Biochemist: The target is a bacterial TfuA-like core domain-containing protein: MKLHLFVGPTAAGMEPGLLEQSDVVVHAPARRGDIQTLVEQHAQPGCIAIVDGTFHSFPSVGHIEIRRAIDQGWKIWGLASMGAIRASEMRFLGMQGYGVVYGHYRDDPEFDDDEVTLVHEIDAPYRAMSEPLIHLRGFVGALQDQQRISAHVAQGIIRDLKERWYAERTLSRLKKLLQASGEMAQHEVDEAMAGFKAFRIKRLDLEGFLASRCWLSGSEG

The starting design is a 63-residue minibinder: MLEAIRKLETEYIPPKDILELYAEGDTVYVKLKEKLYVNMVRDVLEFEGIKKVVVYNDYGPYR

Folding the sequences together gives this model.
């Protein structure tokens, strides 16, 4: 059974080979109508995973097309980005969710769509030009938990990043905010920032999904 | 208008999460318990031909 995976910037930095599995068909980030088009092109239902999709530049993947695909027997997963939002919204209608980002949307009704939003290039490989707020929260939260910055500083940094246009949420800006806080020496900021990729939970969710191959057994319920 | 409302309530949203639902002119007003369903309510009602949809809570319209 083939998996139709709609993905863009979330795959950046992923373990080689996970996308190269023989039963995985990679598609561009999902737009409105993409699920309907895919379903119309296949005589038999298969499996779909929605990861990345458009938020602002084009109408986002629609609830109706997902519902219709499920009604026709397709198994549809959502994770990591736009897909996690759709899976949380439609979990009682047969859409399945995976991972930590999905869990946030499922369990926290105030978890905002912009937590996973970023600016990226329009064409493959969809290079990211900003950092999702959820990654920045995790990183800053870890510094606070390690007592490397105060709760006050952590809250101030996140408020600054949240109040700005999401395209301005960059690692460069985070570094400047940490430097300006006065609570970490410059070398400590540089060392911490070198480990930032461990906090890209969107990619970690995608890697876990592809490595576990859970779409093959998820229909058991 | 009534068919769109019926579809929303029976096919998409858990009934306990729709706090108020009414129509006035060409606009449907939906008060939701959960912010999570705002996008789905808009999407479903607009697909069913409703020209104006206002989704709100105790503090006013959702964005």
């Amino acid at each position: 059974m083939k998996l139709h995976l709609f993905v863009g910037p979330t795959a950046a930095g992923m373990e080689p080979g996970l996308l190269e599995q023989s039963d995985v068909v990679v598609h561009a980030p999902a737009r409105r109508g993409d699920i309907q088009t895919l379903v119309e092109q296949h005589a038999q239902p298969g499996c779909i995973a929605i990861v990345d999709g458009t938020f602002h530049s084009f109408p986002s993947v629609g609830h109706i097309e997902i519902r219709r695909a499920i009604d026709q027997g397709w198994k549809i997963w959502g994770l990591a980005s736009m897909g996690a939002i759709r899976a949380s919204e439609m979990r009682f209608l047969g859409m399945q969710g995976y991972g930590v980002v999905y869990g946030h949307y499922r369990d926290d009704p105030e978890f905002d769509d912009d937590e996973v939003t970023l600016v990226h290039e329009i064409d493959a490989p969809y290079r990211a030009m900003s950092e999702p707020l959820i990654h920045l929260r995790g990183f800053v939260g870890a510094l606070q938990d390690q007592q490397r910055i105060s709760a006050h500083v952590a809250q101030g940094i996140i408020r600054d990043l949240k109040e700005r246009w999401y395209a301005e949420r960059t690692l460069s800006r985070l570094k400047k905010l940490l430097q300006a806080s006065g609570e970490m020496a410059q070398h400590e900021v540089d060392e911490a920032m070198a480990g930032f990729k461990a906090f890209r939970i969107k990619r970690l969710d995608l890697e876990g999904f592809l490595a576990s191959r859970c779409w093959l057994s998820g229909s058991e319920g | 208008m009534l068919e769109a409302i019926r579809k929303l309530e029976t096919e998409y949203i858990p009934p306990k999460d729709i706090l108020e639902l009414y129509a006035e002119g060409d606009t449907v007003y939906v008060k939701l318990k959960e912010k999570l369903y705002v996008n789905m309510v808009r999407d479903v009602l607009e697909f069913e031909g409703i020209k104006k949809v206002v989704v709100y809570n105790d503090y006013g319209p959702y964005r």

Where do they meet?

Structural biologist: Every structure and outcome here is predicted, and none is measured. The site includes the target's helical residues His63, Ile64, Arg67, Arg68, Ser88 and Glu89, with loops carrying Arg32, Leu93 and Pro109 through Asp112. The binder faces it with its second helix, part of its first helix and a loop. Each variant is compared with the parent, the best design so far.

Biochemist: What does changing the binder's phenylalanine 47 to leucine do?

Structural biologist: It ranks worse, so Phe47 stays. From the second helix, the ring lies against the target's Ile64 and Arg68. Leucine reaches only Ile64, which suggests it is too small to cover the patch.

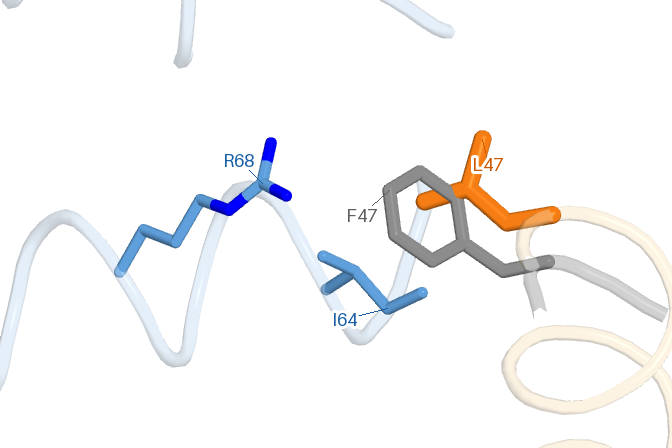
Phenylalanine 47 (gray) to leucine (orange), with the target's Ile64 and Arg68 in blue. Only one of the repeated predictions is pictured each time, with dashes for its possible hydrogen bonds; the discussion ignores those that don't recur across predictions.

Biochemist: And tyrosine 12 to tryptophan, in the first helix?

Structural biologist: That is expected to help, and the variant becomes the parent. Tyrosine rests against the target's Ile64 and Arg67, while tryptophan extends to His63 and Leu93 as well. Elsewhere, the binder's Asn39 loses its hydrogen bond to target Glu89, and its Val44 loses contact with Ile64. The larger ring probably buries enough surface to outweigh those losses.

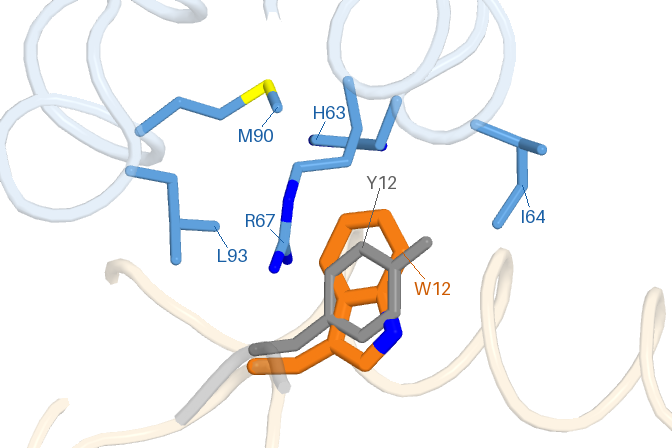
Tyrosine 12 to tryptophan, with the target's His63, Ile64, Arg67, Met90 and Leu93.

Biochemist: What about methionine 40 to histidine?

Structural biologist: It ranks far worse and is dropped. Met40, in the second helix, nestles against the target's His63 and Leu93. With histidine, the binder cannot be placed reliably, so there are no new contacts to interpret. A rigid, polar ring may be a poor fit where a flexible, nonpolar chain sits.

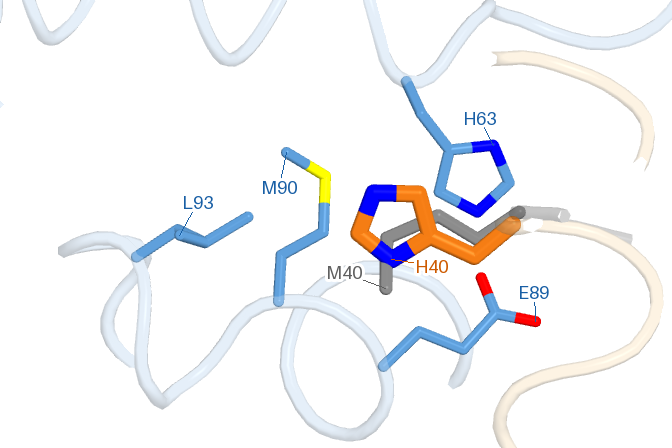
Methionine 40 to histidine, with the target's His63, Glu89, Met90 and Leu93.

Biochemist: On the same helix, how does aspartate 43 to asparagine fare?

Structural biologist: It is predicted to be strongly deleterious, so the parent stands. Asp43 forms a salt bridge with the target's Arg32 and sits against His63, hydrogen bonding to both its backbone and its side chain. Asparagine keeps only a hydrogen bond to His63, and a new contact between binder Pro14 and target Phe92 does not compensate. Since the side chains are similar in size, the charge and the paired acceptor oxygens are probably what matter.

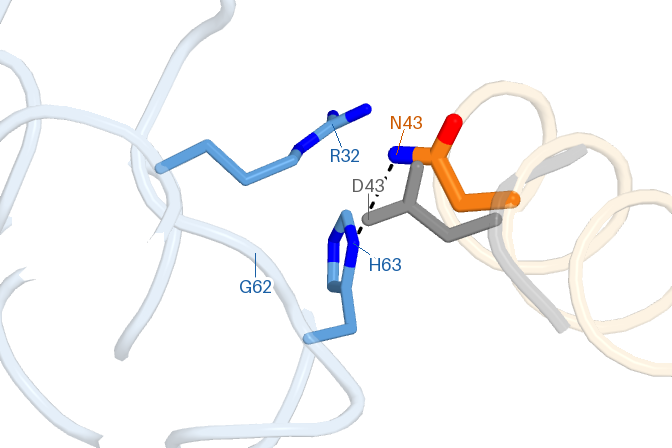
Aspartate 43 to asparagine, with the target's Arg32, Gly62 and His63.

Biochemist: And lysine 35 to aspartate, in the binder's loop?

Structural biologist: That mutation is expected to hurt, and lysine is retained. Lys35 only grazes the target's Pro109, Glu110 and Asp112, and aspartate grazes just Pro109. This stretch of the target is acidic, so replacing a positive charge with a negative one plausibly costs something even without close contact.

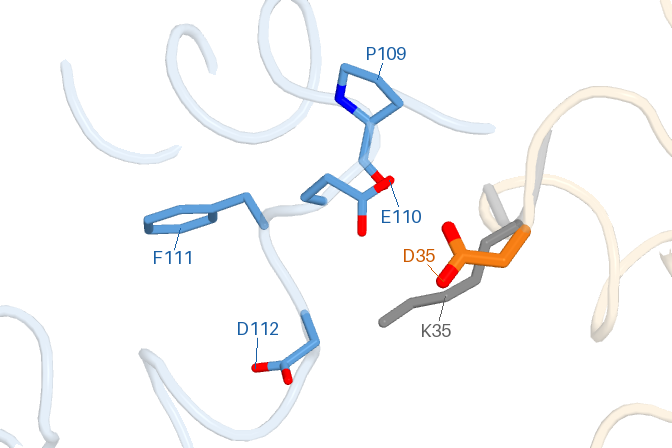
Lysine 35 to aspartate, with the target's Pro109, Glu110, Phe111 and Asp112.

Biochemist: What happens with glutamate 11 to aspartate?

Structural biologist: It is predicted to be neutral and is not carried forward. This first-helix residue hydrogen bonds to the target's Arg67 through its own backbone, and shortening the side chain preserves that bond.

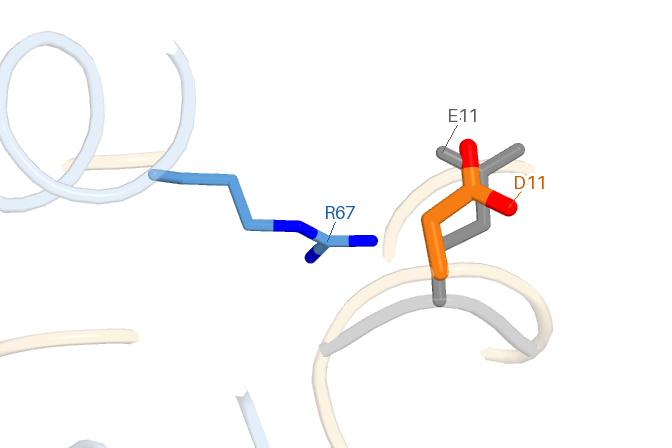
Glutamate 11 to aspartate, with the target's Arg67.

Biochemist: Leucine 36 to glutamine?

Structural biologist: It ranks about the same, so Leu36 remains. From the loop, leucine leans on the target's Ser88 and Glu89. Glutamine instead hydrogen bonds to Arg91 and touches Pro109, apparently an even trade.

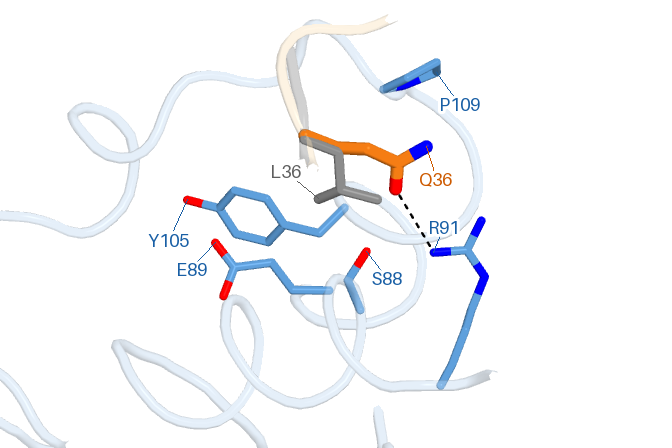
Leucine 36 to glutamine, with the target's Ser88, Glu89, Arg91, Tyr105 and Pro109.

Biochemist: How about leucine 2 to glutamate, early in the first helix?

Structural biologist: This variant ranks better and becomes the parent. Neither residue makes a lasting contact with the target, so the interface does not explain the gain. Glutamate generally suits the amino end of a helix, but that is only a possible reason.

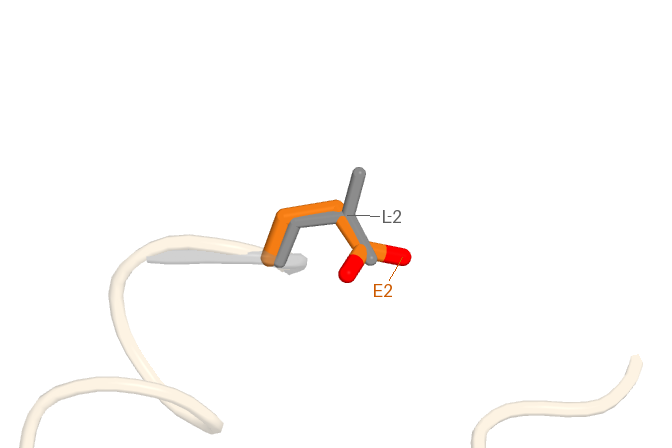
Leucine 2 to glutamate, with no target residue near enough to draw.

Biochemist: And methionine 40 to leucine?

Structural biologist: It is expected to make little difference, and methionine stays. Leucine keeps the contact with the target's His63 but loses Leu93, while binder Pro14 picks up target Phe92. Taken with the histidine result, this suggests the position needs nonpolar character more than an exact shape.

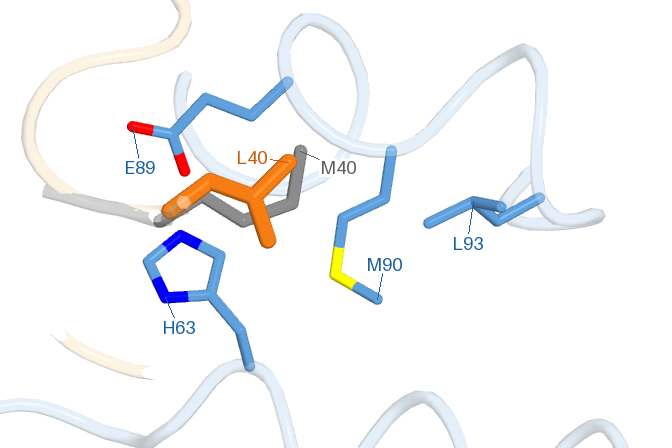
Methionine 40 to leucine, with the target's His63, Glu89, Met90 and Leu93.

Biochemist: What does glutamate 34 to alanine do in the loop?

Structural biologist: It is predicted to be beneficial, and Ala34 joins the parent. Both residues touch the target's Pro109, but their neighbors gain contacts. The backbone of binder Lys35 now hydrogen bonds to target Glu110, and binder Leu36 settles against Pro109 with a backbone-to-backbone hydrogen bond. Removing a long, acidic side chain may let the two loops fit more closely.

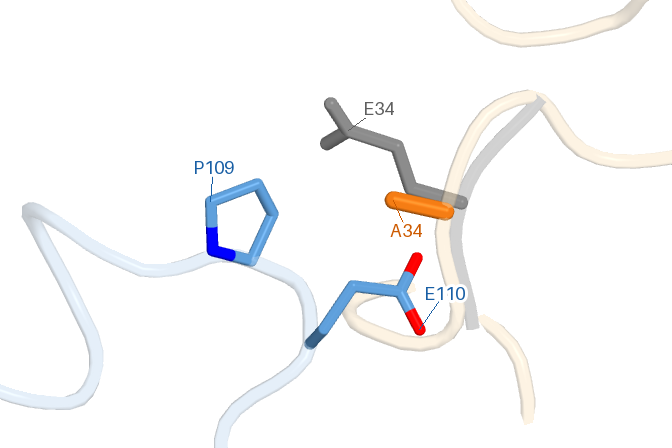
Glutamate 34 to alanine, with the target's Pro109 and Glu110.

Biochemist: Glutamate 46 to valine, in the second helix?

Structural biologist: That ranks level with the parent and is not kept. Glu46 only brushes the target's Arg32, and valine has no consistent contact, so there seems to be little to lose.

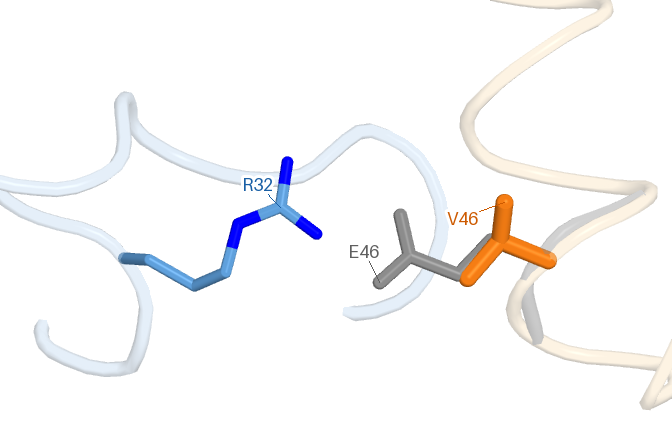
Glutamate 46 to valine, with the target's Arg32.

Biochemist: What about aspartate 43 to threonine?

Structural biologist: It is expected to hurt badly, so Asp43 stays. Where aspartate engages the target's Arg32 and His63, the threonine variant yields no trustworthy binding arrangement. Like asparagine, threonine is polar but uncharged, which again points to a need for the carboxylate.

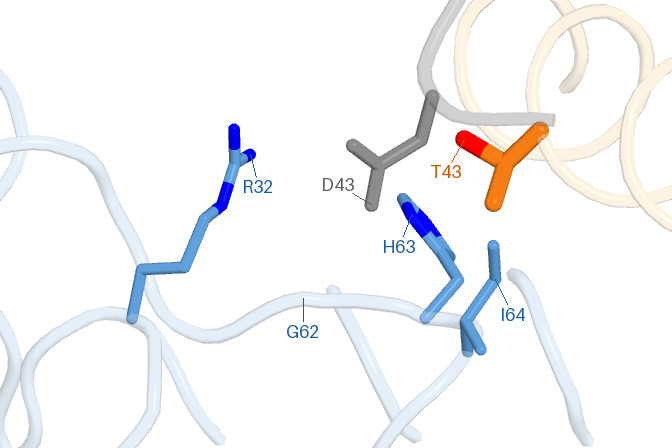
Aspartate 43 to threonine, with the target's Arg32, Gly62, His63 and Ile64.

Biochemist: And asparagine 39 to aspartate?

Structural biologist: The mutation is predicted to be neutral, leaving the parent unchanged. In this parent, Asn39 on the second helix hydrogen bonds to the target's Asp113. Aspartate puts a negative charge near both Asp113 and Glu89. Meanwhile, binder Pro14 gains contact with target Phe92, and binder Lys35 hydrogen bonds to the backbone of target Glu110 and lies against Asp112. Those gains may offset the repulsion.

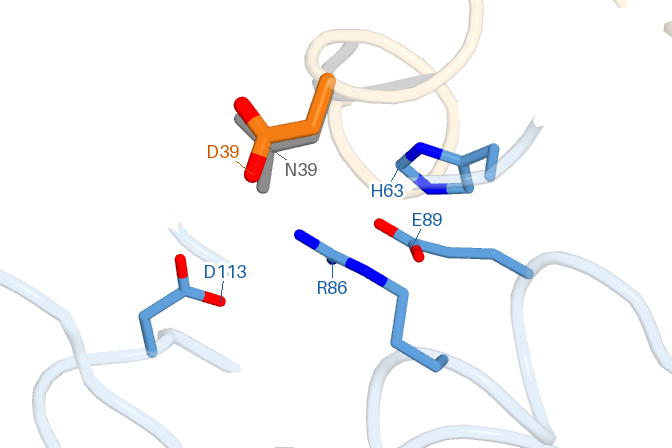
Asparagine 39 to aspartate, with the target's His63, Arg86, Glu89 and Asp113.

Biochemist: How does alanine 34 to methionine compare?

Structural biologist: It ranks worse, and alanine is retained. Methionine still touches the target's Pro109, but binder Tyr37 loses its contact with target Glu89. Alanine outranks both glutamate and methionine, so small size seems to matter here, beyond simply removing a charge.

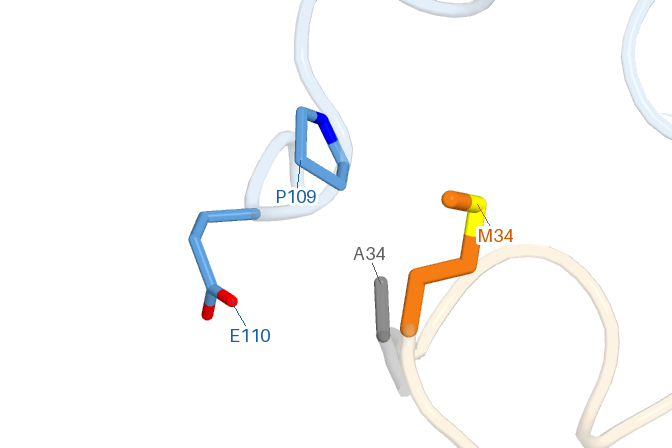
Alanine 34 to methionine, with the target's Pro109 and Glu110.

Biochemist: Glutamate 11 to leucine?

Structural biologist: It is expected neither to help nor to hurt, so Glu11 remains. The backbone hydrogen bond to the target's Arg67 persists, as it does with aspartate. The side chain's charge appears to contribute little.

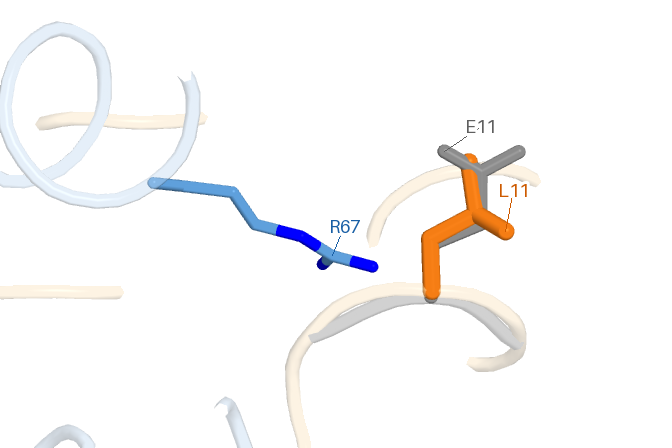
Glutamate 11 to leucine, with the target's Arg67.

Biochemist: And phenylalanine 47 to isoleucine?

Structural biologist: That is predicted to be deleterious and is dropped. Like leucine, isoleucine keeps the target's Ile64 but loses Arg68. Being nonpolar seems insufficient, perhaps because a broad aromatic face is better suited to lying along an arginine.

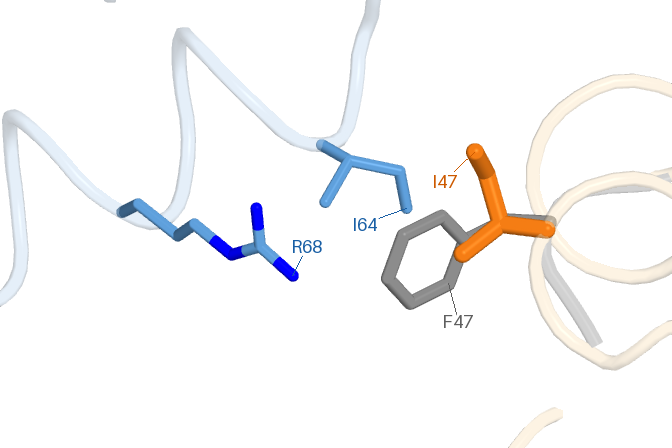
Phenylalanine 47 to isoleucine, with the target's Ile64 and Arg68.

Biochemist: Which design comes out best overall?

Structural biologist: The one combining tyrosine 12 to tryptophan, leucine 2 to glutamate and glutamate 34 to alanine. It ranks far better than the start, and its interface is predicted with confidence. Its sequence is: MEEAIRKLETEWIPPKDILELYAEGDTVYVKLKAKLYVNMVRDVLEFEGIKKVVVYNDYGPYR

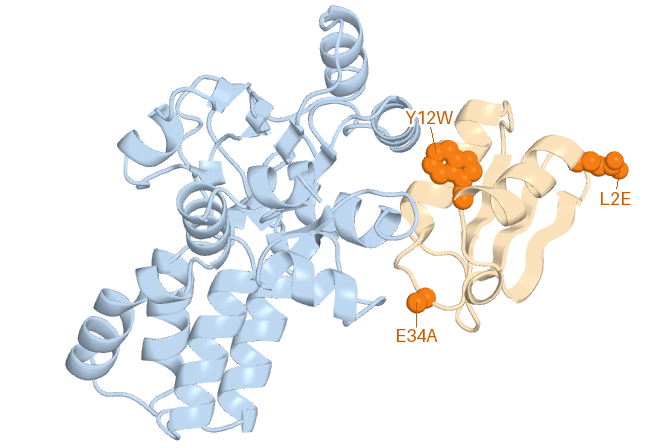
The final complex, with the target in pale blue, the binder in pale orange and the side chains that differ from the start as orange spheres.

Biochemist: So what does this target want from a binder?

Structural biologist: The predictions favor aspartate at binder position 43, facing the target's Arg32 and His63, and a nonpolar methionine or leucine at 40, against His63. They favor large aromatics around that center: tryptophan at 12, spanning the target's His63, Ile64, Arg67 and Leu93, and phenylalanine at 47, covering Ile64 and Arg68.

In the binder's loop, they prefer a small residue at 34 and lysine at 35, which in the best design forms a salt bridge with target Asp112. Glutamate is preferred over leucine at 2, without an evident interface role. Positions 11, 36, 39 and 46 tolerate the mutations tried.

The changes to avoid, by these predictions, are above all an uncharged residue at 43 or histidine at 40, followed by a smaller aliphatic residue at 47, a negative charge at 35 and a long side chain at 34.